# Residue changes at the interface between a minibinder and a YCII-related domain-containing protein from *Streptomyces*

## The surface covered by the binder

The binder covered a mostly nonpolar surface of the YCII-related domain-containing protein from *Streptomyces*, formed by the start of its first strand and several nearby loops. Aromatic side chains dominated this surface, with an arginine and an aspartate among them. The structures were modelled, and every statement about binding is a prediction drawn from those models, not a measurement.

Target sequence: MHLLIYVFTEPRASAEEALEPFRQHENNDGNWVGEWDWWAEGGRWHGHLDGRNKAAASEVRGMETFPASPFGFLTLQGEWVAREFWDDNGSQKTADYEARYSQYLASVPDETVVTVVDIHS

Starting binder sequence: MLSKKEAMRILEAFDRIIDIVDEQLAKGEITPDEGERLIEEKREVAEEELKNYPAYAKDMLFFIMQQGLIVINIYRKREAQ

Backbone model:
């Protein structure tokens, strides 16, 4: 299944390196952990950022994207932040997520690179 | 959760319809409006197949359908340029 994810990096940093810690694998308890089994820059979402797969955060702030927020995002600090889908109280958690995304996008340096990533899991 | 794998199979089959629509849009074989109608028709079929599964399966179906609309919107924006 595919997810629309934004990866935030410094201009010279690699989205691939930022995503690597989130590769799915079996942990020591035998549980399947991680976020992706494969990913692609753009992929199913190719052209999502006004025809591009990468843009500066300052440009993304001025875009009217559909949807207005990704399913999740990976911060400059390496934190994976995503919507929760399965909670009966999900409407509050969805609003909290969208506020967190909006505040985060507003807070990062203008030159921060936003990469649209197609996450498969 | 006994039927989770079967529900996921149905959901996965619907998700592949989005790939088919994306390919047809890329080739110019259909318009965005035609693509959206096909997605809706296939969602209705999938929803009927899922009607005896736990409610989260329908929520996931709607989520996947909304992601298909992202694809439709990308092509609509290309046409508006």
């Amino acid at each position: 299944m595919h997810l629309l994810i934004y990866v935030f990096t410094e201009p010279r940093a690699s989205a691939e390196e930022a995503l690597e810690p989130f590769r799915q694998h079996e942990n020591n308890d035998g549980n399947w952990v991680g976020e992706w089994d494969w990913w692609a820059e753009g992929g199913r979402w190719h052209g999502h950022l006004d025809g591009r797969n990468k843009a500066a955060a300052s440009e993304v702030r001025g875009m009217e994207t559909f949807p207005a927020s990704p399913f999740g995002f990976l911060t400059l600090q390496g934190e994976w932040v995503a919507r929760e889908f399965w909670d009966d109280n999900g409407s509050q958690k969805t609003a909290d997520y969208e506020a967190r995304y909006s505040q985060y996008l507003a807070s990062v340096p203008d030159e921060t690179v936003v990469t649209v990533v197609d996450i498969h899991s | 959760m006994l039927s989770k794998k079967e529900a996921m199979r149905i959901l996965e089959a619907f998700d592949r319809i989005i790939d088919i629509v994306d390919e047809q849009l890329a080739k110019g074989e259909i318009t965005p409006d035609e693509g959206e109608r096909l997605i809706e028709e296939k969602r209705e079929v999938a929803e009927e197949e899922l009607k005896n599964y736990p409610a989260y399966a329908k929520d996931m179906l709607f989520f996947i359908m909304q992601q298909g609309l992202i694809v439709i919107n990308i092509y609509r924006k290309r046409e508006a340029q």

On the target, Met1 and Leu3 lay beside Phe85 and Trp86, while Trp45, Phe66 and Pro67 formed a second nonpolar area. Arg44 and Asp50 supplied charge. The 81-residue binder met this surface with its first and third helices. From helix 1, Asp15 and Asp19 formed salt bridges with target Arg44, and Ile18 lay against the same residue. From helix 3, Tyr56, Met60, Phe63 and Ile64 covered the area around target Met1, Phe85 and Trp86. Further along, Gln67, Leu69, Ile70, Val71, Asn73 and Ile74 reached the Trp45 and Phe66 side, and Lys77 paired with Asp50.

Each variant below was compared with the parent, meaning the best design up to that point. The starting design was the first parent.

## p.Ile18Lys

The change p.Ile18Lys, in helix 1, was predicted to be very harmful, and the parent was kept. Ile18 had rested against target Arg44. With Lys18, the model no longer settled on a reliable placement of the binder. Bringing a second positive charge up to Arg44 probably caused repulsion.

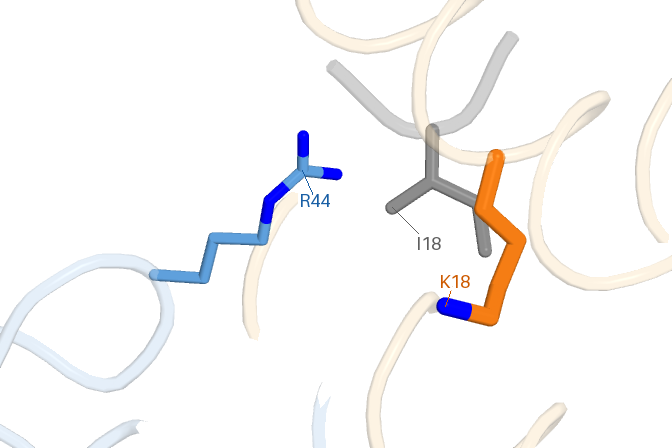
Close-up of p.Ile18Lys beside target Arg44, with the old side chain gray, the new one orange and the target residue blue. Each close-up shows one of several predicted models, with close polar atoms joined by dashes; a bond that most other predictions lack is treated as absent in the text.

## p.Leu69Val

The change p.Leu69Val, in helix 3, gave a poorer predicted binder, so Leu69 stayed in the parent. Both side chains touched target Phe66, so the contact was not lost outright. Valine is smaller than leucine, and the likely cost was some of the nonpolar cover over that ring.

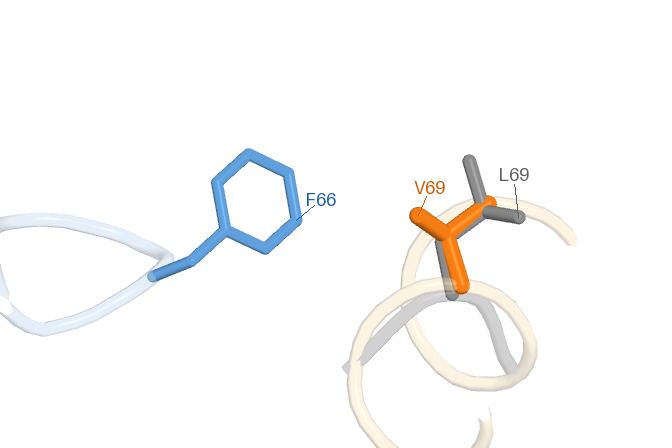
Close-up of p.Leu69Val and target Phe66.

## p.Ile18Ala

The change p.Ile18Ala was predicted to bind more weakly, and the parent was again unchanged. Ala18 still touched target Arg44. Elsewhere, the Gln67 side chain gained a hydrogen bond to the backbone of target Leu4, while Val71 lost its contact with Trp45. The smaller side chain presumably covered Arg44 less well, and the new hydrogen bond did not make up for it in the prediction.

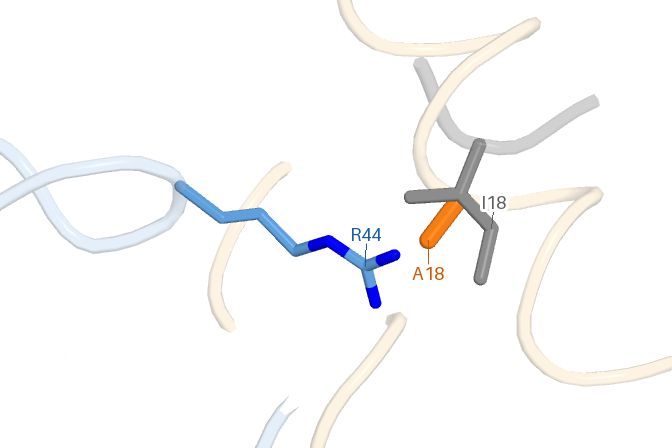
Close-up of p.Ile18Ala and target Arg44.

## p.Asp15Asn with p.Phe63Leu

The paired changes p.Asp15Asn, in helix 1, and p.Phe63Leu, in helix 3, were predicted to be very harmful, and neither was carried forward. Asp15 had formed a salt bridge and a backbone hydrogen bond with target Arg44, and Phe63 had packed against Leu3, Phe71 and Phe85. The variant had no dependable modelled placement. One change removed a negative charge and the other an aromatic ring, but their effects could not be separated.

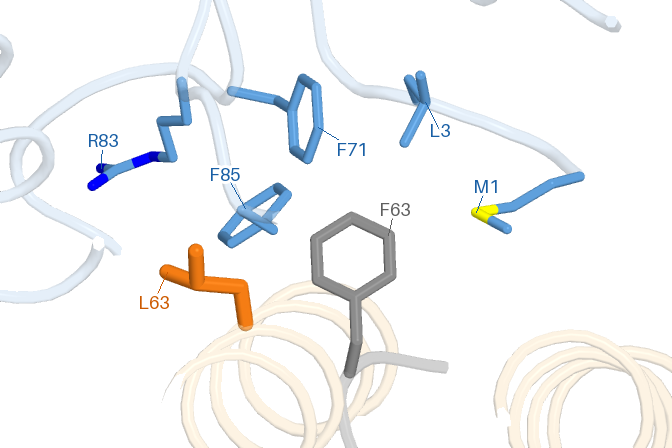
Close-up of p.Phe63Leu with target Met1, Leu3, Phe71, Arg83 and Phe85.

## p.Leu69Pro

With p.Leu69Pro, predicted affinity was lower, and the parent kept its leucine. Pro69 still met target Phe66, but Val71, further along the same helix, lost its contact with Trp45. Proline fits poorly within a helix, which may have disturbed this stretch.

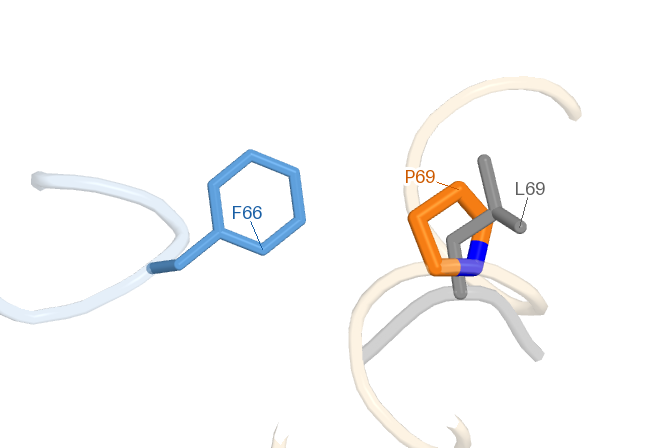
Close-up of p.Leu69Pro and target Phe66.

## p.Asp19Glu with p.Gln67Val

The paired changes p.Asp19Glu, in helix 1, and p.Gln67Val, in helix 3, gave a far poorer predicted binder, and the parent stood. In the parent, Asp19 formed a salt bridge with target Arg44 and Gln67 lay against Trp45. No trustworthy arrangement emerged for the variant. The first change kept the negative charge while the second removed a polar group, but this result alone could not assign the loss to either.

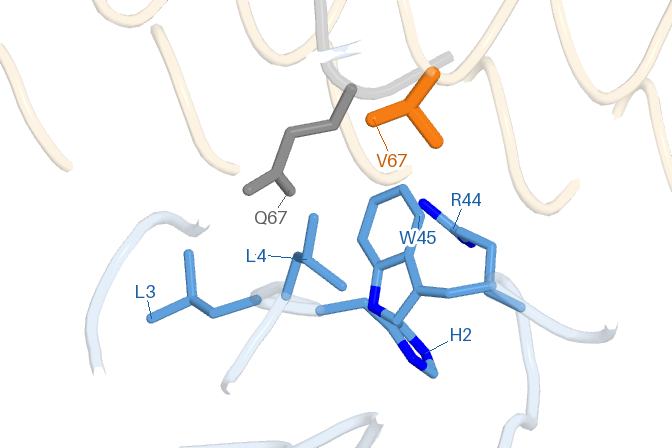
Close-up of p.Gln67Val with target His2, Leu3, Leu4, Arg44 and Trp45.

## p.Asp22Asn

The change p.Asp22Asn, in helix 1, was predicted to be helpful and was carried into the new parent. Asp22 had made no lasting contact with the target, and Asn22 only grazed Arg44. Other contacts were redistributed: Ala7 and Leu11 reached target Trp86 and Glu12 reached Met1, while Ile70 and Asn73 left Phe66 and Val71 left Trp45. These mixed gains and losses do not clearly explain the improvement.

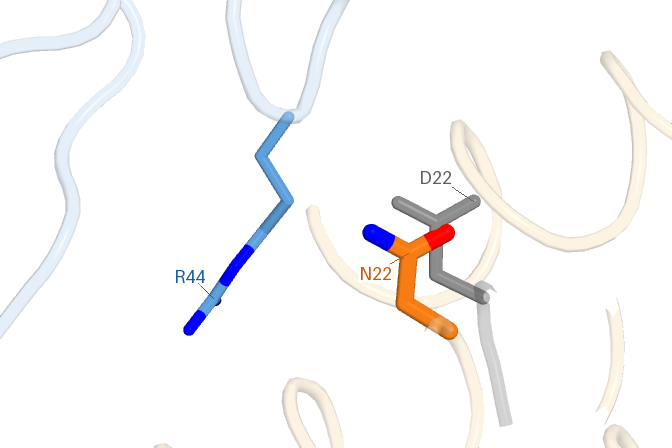
Close-up of p.Asp22Asn and target Arg44.

## p.Lys4Val with p.Met60Ala

The paired changes p.Lys4Val, in helix 1, and p.Met60Ala, in helix 3, were predicted to bind more weakly, and both were dropped. Lys4 had packed on target Trp86, which Val4 did not reach steadily. Met60 had covered Met1, Phe85 and Trp86, whereas Ala60 made only slight contact with Trp86. The binder shifted, bringing Phe63 onto Met1, Leu3 and Trp86 but taking Ala7, Met8 and Leu11 off Trp86. Two shortened side chains probably left that tryptophan less covered, though their shares are unknown.

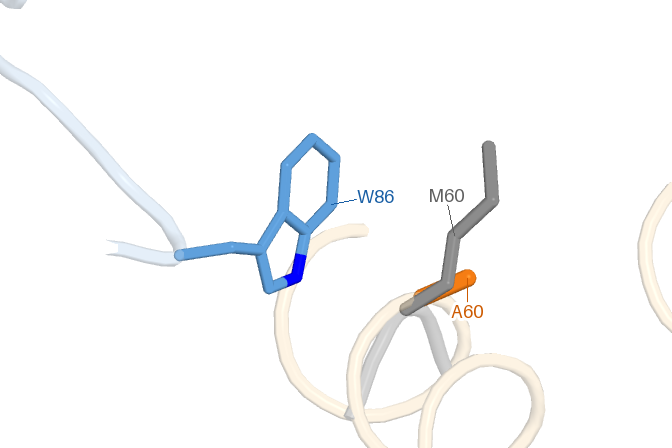
Close-up of p.Met60Ala and target Trp86, with the old binder laid onto the new pose.

## p.Met8Tyr with p.Ile18Leu

The paired changes p.Met8Tyr and p.Ile18Leu, both in helix 1, gave a poorer predicted binder, and the parent retained Met8 and Ile18. Tyr8 kept the contacts of Met8 with target Met1 and Trp86. Leu18 made only slight contact with Arg44, and Ile74 lost Trp45. The weakened contact at position 18 may have contributed, but the pair does not isolate it.

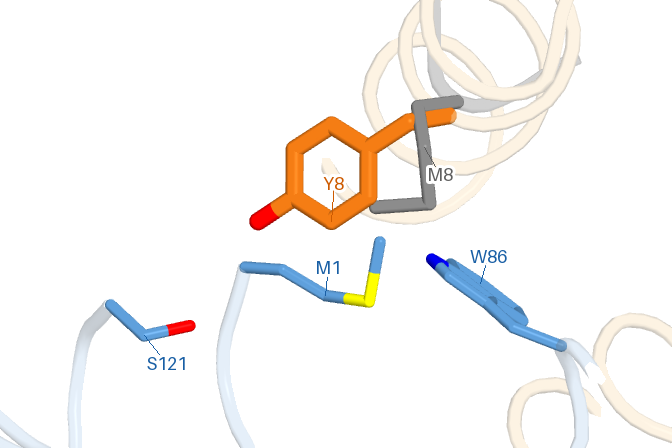
Close-up of p.Met8Tyr with target Met1, Trp86 and Ser121.

## p.Ile70Lys with p.Lys77Met

The paired changes p.Ile70Lys and p.Lys77Met, both in helix 3, were predicted to be very harmful, and neither entered the parent. Ile70 had packed among target Trp45, His48 and Pro67, while Lys77 had come only marginally near Asp50. The model found no reliable pose for the variant. A charge placed in a largely nonpolar setting is a plausible cause, although the loss of Lys77 could also have mattered.

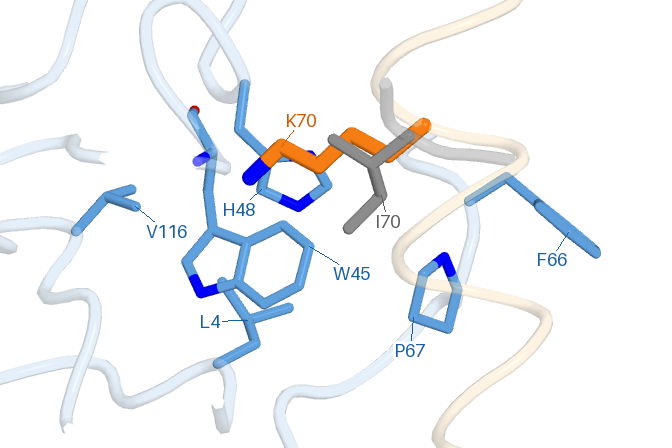
Close-up of p.Ile70Lys with target Leu4, Trp45, His48, Phe66, Pro67 and Val116, with the variant laid onto the earlier design's pose.

## p.Tyr56Gln

The change p.Tyr56Gln, at the start of helix 3, gave a better predicted binder and joined p.Asp22Asn in the new parent. Tyr56 had packed on target Phe85, Trp86 and Asp87. Gln56 kept contact with Phe85 and Trp86, and its side chain formed a hydrogen bond to the backbone of Asp87; Leu11 lost Trp86. The added polar contact offers a reasonable explanation for the gain.

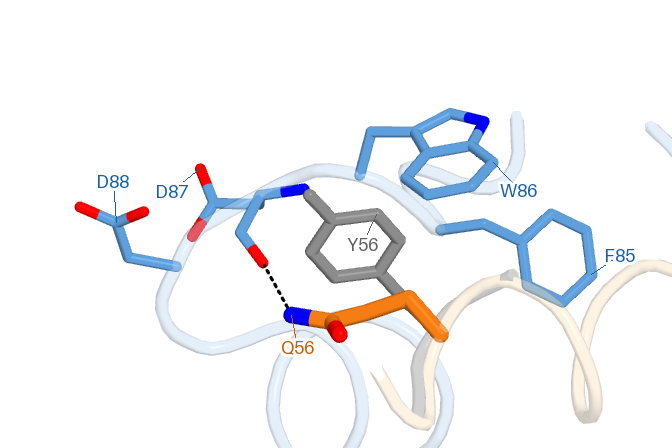
Close-up of p.Tyr56Gln with target Phe85, Trp86, Asp87 and Asp88.

## p.Asp19Glu with p.Leu69Phe

The paired changes p.Asp19Glu, in helix 1, and p.Leu69Phe, in helix 3, were predicted to be harmless together, but brought no gain and were not carried forward. Glu19 kept the salt bridge with target Arg44, and Phe69 still packed on Phe66. The backbone hydrogen bond from Asp15 to Arg44 disappeared. Retaining the charge at one position and a large nonpolar group at the other probably preserved most of the interface.

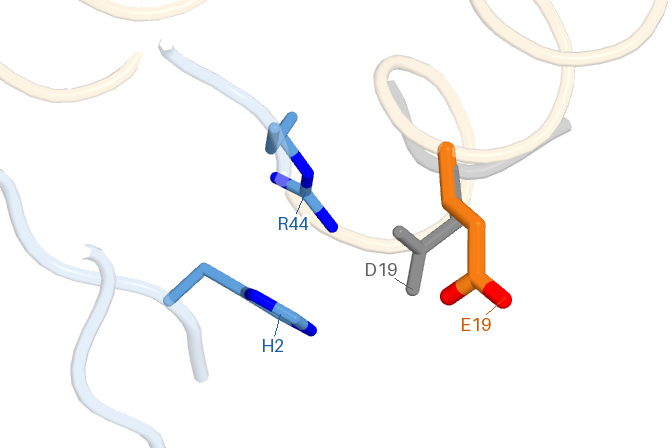
Close-up of p.Asp19Glu with target His2 and Arg44.

## p.Gln66Leu

The change p.Gln66Leu, in helix 3, was predicted to bind much more weakly, so the parent kept Gln66. That residue had touched target Phe66 and Pro67; Leu66 touched Phe66 and Phe71. Phe63 gained Leu3 and Trp86, and Gln67 gained a hydrogen bond to Arg44. Against this, Lys4, Ala7 and Met8 all lost Trp86. The loosened hold of helix 1 may account for the decline, but the contacts do not show why leucine brought it about.

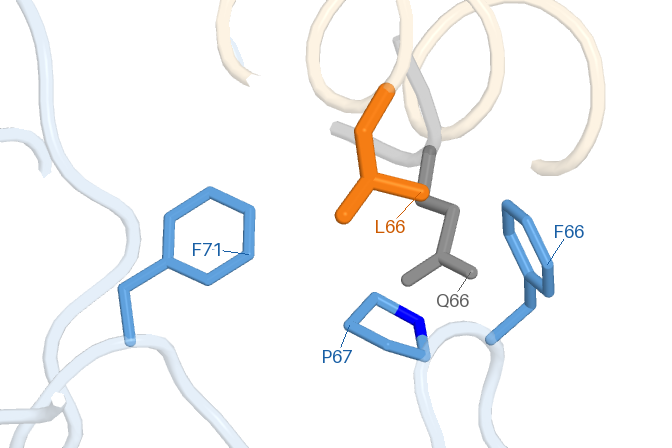
Close-up of p.Gln66Leu with target Phe66, Pro67 and Phe71.

## p.Lys4Arg

The change p.Lys4Arg, in helix 1, left predicted affinity essentially unchanged, and the parent kept its lysine. Both side chains packed on target Trp86. Each is long and positively charged, which probably made them interchangeable here.

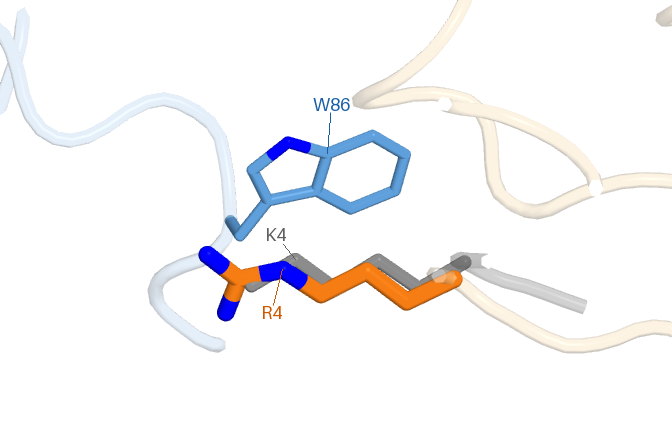
Close-up of p.Lys4Arg and target Trp86.

## p.Leu11Glu

The change p.Leu11Glu, in helix 1, was predicted to be very harmful, and the parent was retained. Leu11 had made only slight contact with target Met1 and Trp86, and Glu11 made none that lasted. The binder shifted: Asp59 reached Trp86, Ile70 reached Leu4 and Gln67 formed a hydrogen bond to Arg44, but Lys4, Ala7 and Met8 lost Trp86. A negative charge was probably poorly suited to these nonpolar surroundings.

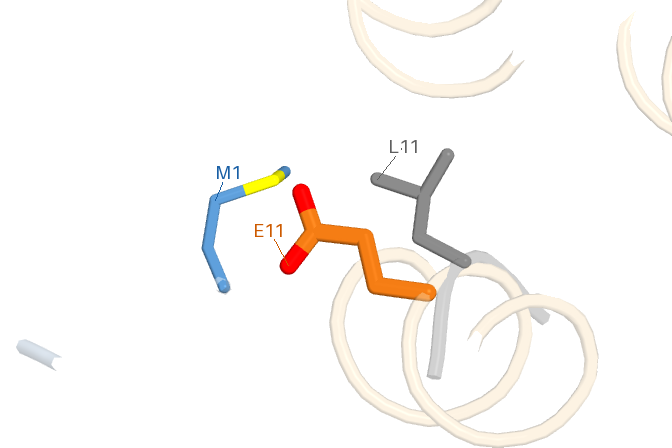
Close-up of p.Leu11Glu and target Met1, with the old binder laid onto the new pose.

## p.Ile64Lys

The change p.Ile64Lys, in helix 3, gave a far poorer predicted binder, and Ile64 remained in the parent. Lys64 still packed on target Met1, and its side chain formed a hydrogen bond to the backbone of His2. Met8 also gained Met1, while Val71 lost Arg44. The new positive charge sat close to Arg44, and their repulsion probably outweighed the added contacts.

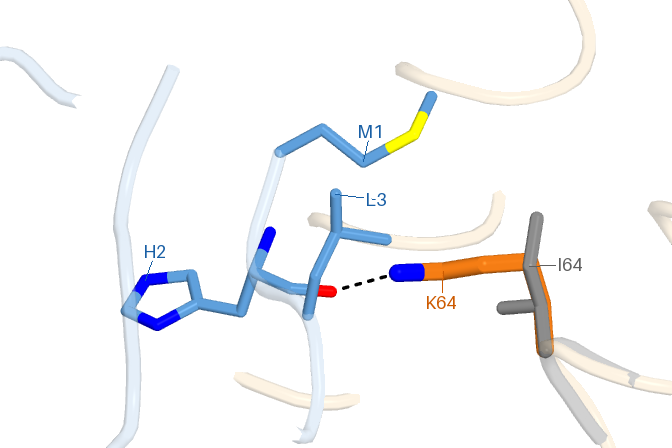
Close-up of p.Ile64Lys with target Met1, His2 and Leu3.

## p.Lys4His

The change p.Lys4His was predicted to be neutral, and the parent again kept Lys4. His4 packed on target Trp86 as lysine had. An aromatic ring can also stack against tryptophan, which may be why the shorter side chain was tolerated.

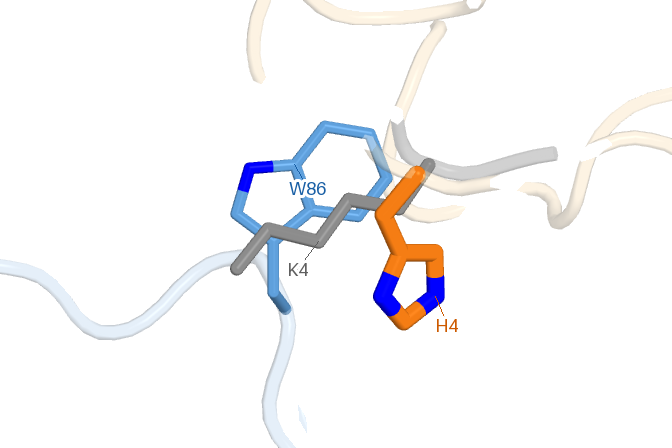
Close-up of p.Lys4His and target Trp86.

## p.Lys4Arg with p.Ile70Ala

The paired changes p.Lys4Arg, in helix 1, and p.Ile70Ala, in helix 3, were predicted to bind more tightly, and both were carried forward. Arg4 kept the contact with target Trp86. Ile70 had packed on Trp45, His48 and Pro67, whereas Ala70 only brushed Trp45, Phe66 and Pro67. Around it, the backbone of Gln67 gained a hydrogen bond to Trp45, and Ile74 gained Gly47 and His48, while Gln66 lost Pro67. Because p.Lys4Arg alone had been neutral in the same parent, the gain probably depended on p.Ile70Ala, perhaps because the smaller side chain let its neighbours sit closer.

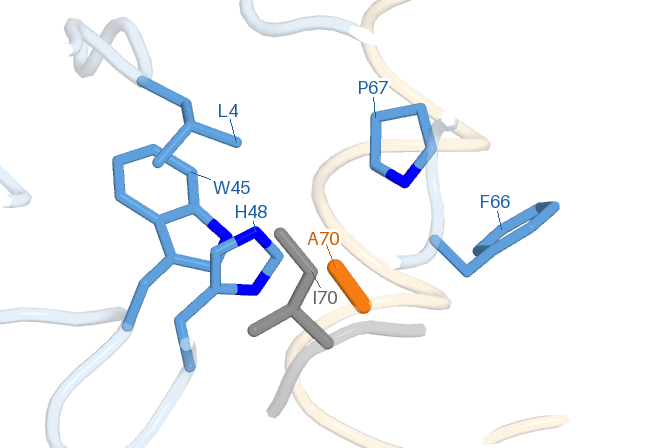
Close-up of p.Ile70Ala with target Leu4, Trp45, His48, Phe66 and Pro67.

## The final design

This last variant was the best overall, and was predicted to bind far more tightly than the starting design. It carried p.Lys4Arg, p.Asp22Asn, p.Tyr56Gln and p.Ile70Ala.

Final binder sequence: MLSRKEAMRILEAFDRIIDIVNEQLAKGEITPDEGERLIEEKREVAEEELKNYPAQAKDMLFFIMQQGLAVINIYRKREAQ

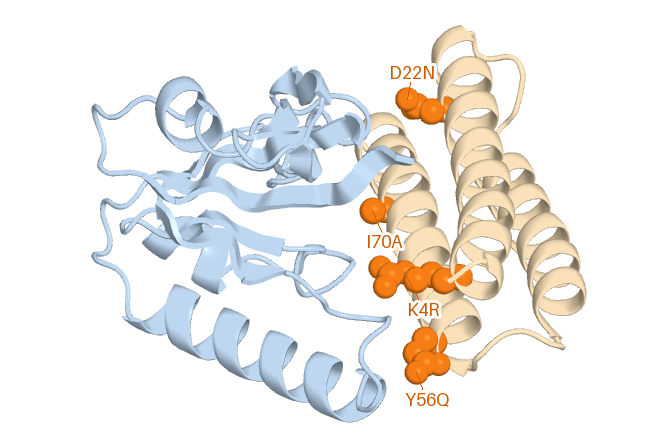
The whole final complex, with the target pale blue, the binder pale orange and the side chains that differ from the start shown as orange spheres.

## What this target wants from a binder

The predictions favored a binder that held target Arg44 with negative charge and covered the surrounding rings with nonpolar side chains. In the final model, Asp15 and Asp19 both formed salt bridges with Arg44. Glutamate at position 19 appeared acceptable in one pair, while the importance of Asp15 was tested only alongside a change at Phe63. Between them, position 18 favored isoleucine: alanine was worse and lysine much worse, and leucine was part of a pair that also lost ground.

Around target Met1, Phe85 and Trp86, the predictions favored keeping Met60, Phe63 and Ile64, with the evidence for Met60 and Phe63 coming only from paired changes. Charge was strongly disfavored at positions 11 and 64. Position 4 was more permissive, since lysine, arginine and histidine all covered Trp86 about equally well. At position 56, glutamine was preferred to tyrosine, combining contact with the rings and a hydrogen bond to the backbone of Asp87.

Over target Phe66, position 69 suited a large nonpolar residue: leucine was better than valine or proline, and phenylalanine was tolerated in a pair. Nonpolar character was not enough everywhere, because leucine in place of Gln66 was strongly disfavored. Gln67 also appeared worth keeping, as it bonded to the target's first strand and to Trp45 in the final model, though its replacement was tested only in a pair. Position 70 seemed to favor a small nonpolar residue over a bulky or charged one, again from paired changes. Nearby, Ile74 covered Trp45, and Lys77 formed a salt bridge with Asp50.

Asparagine was favored over aspartate at position 22, for reasons the contacts leave open. Overall, the predictions advise against adding positive charge near Arg44, placing charge among the aromatic residues, or judging a change by its own contacts alone, since several of the largest predicted losses came with shifts elsewhere in the interface.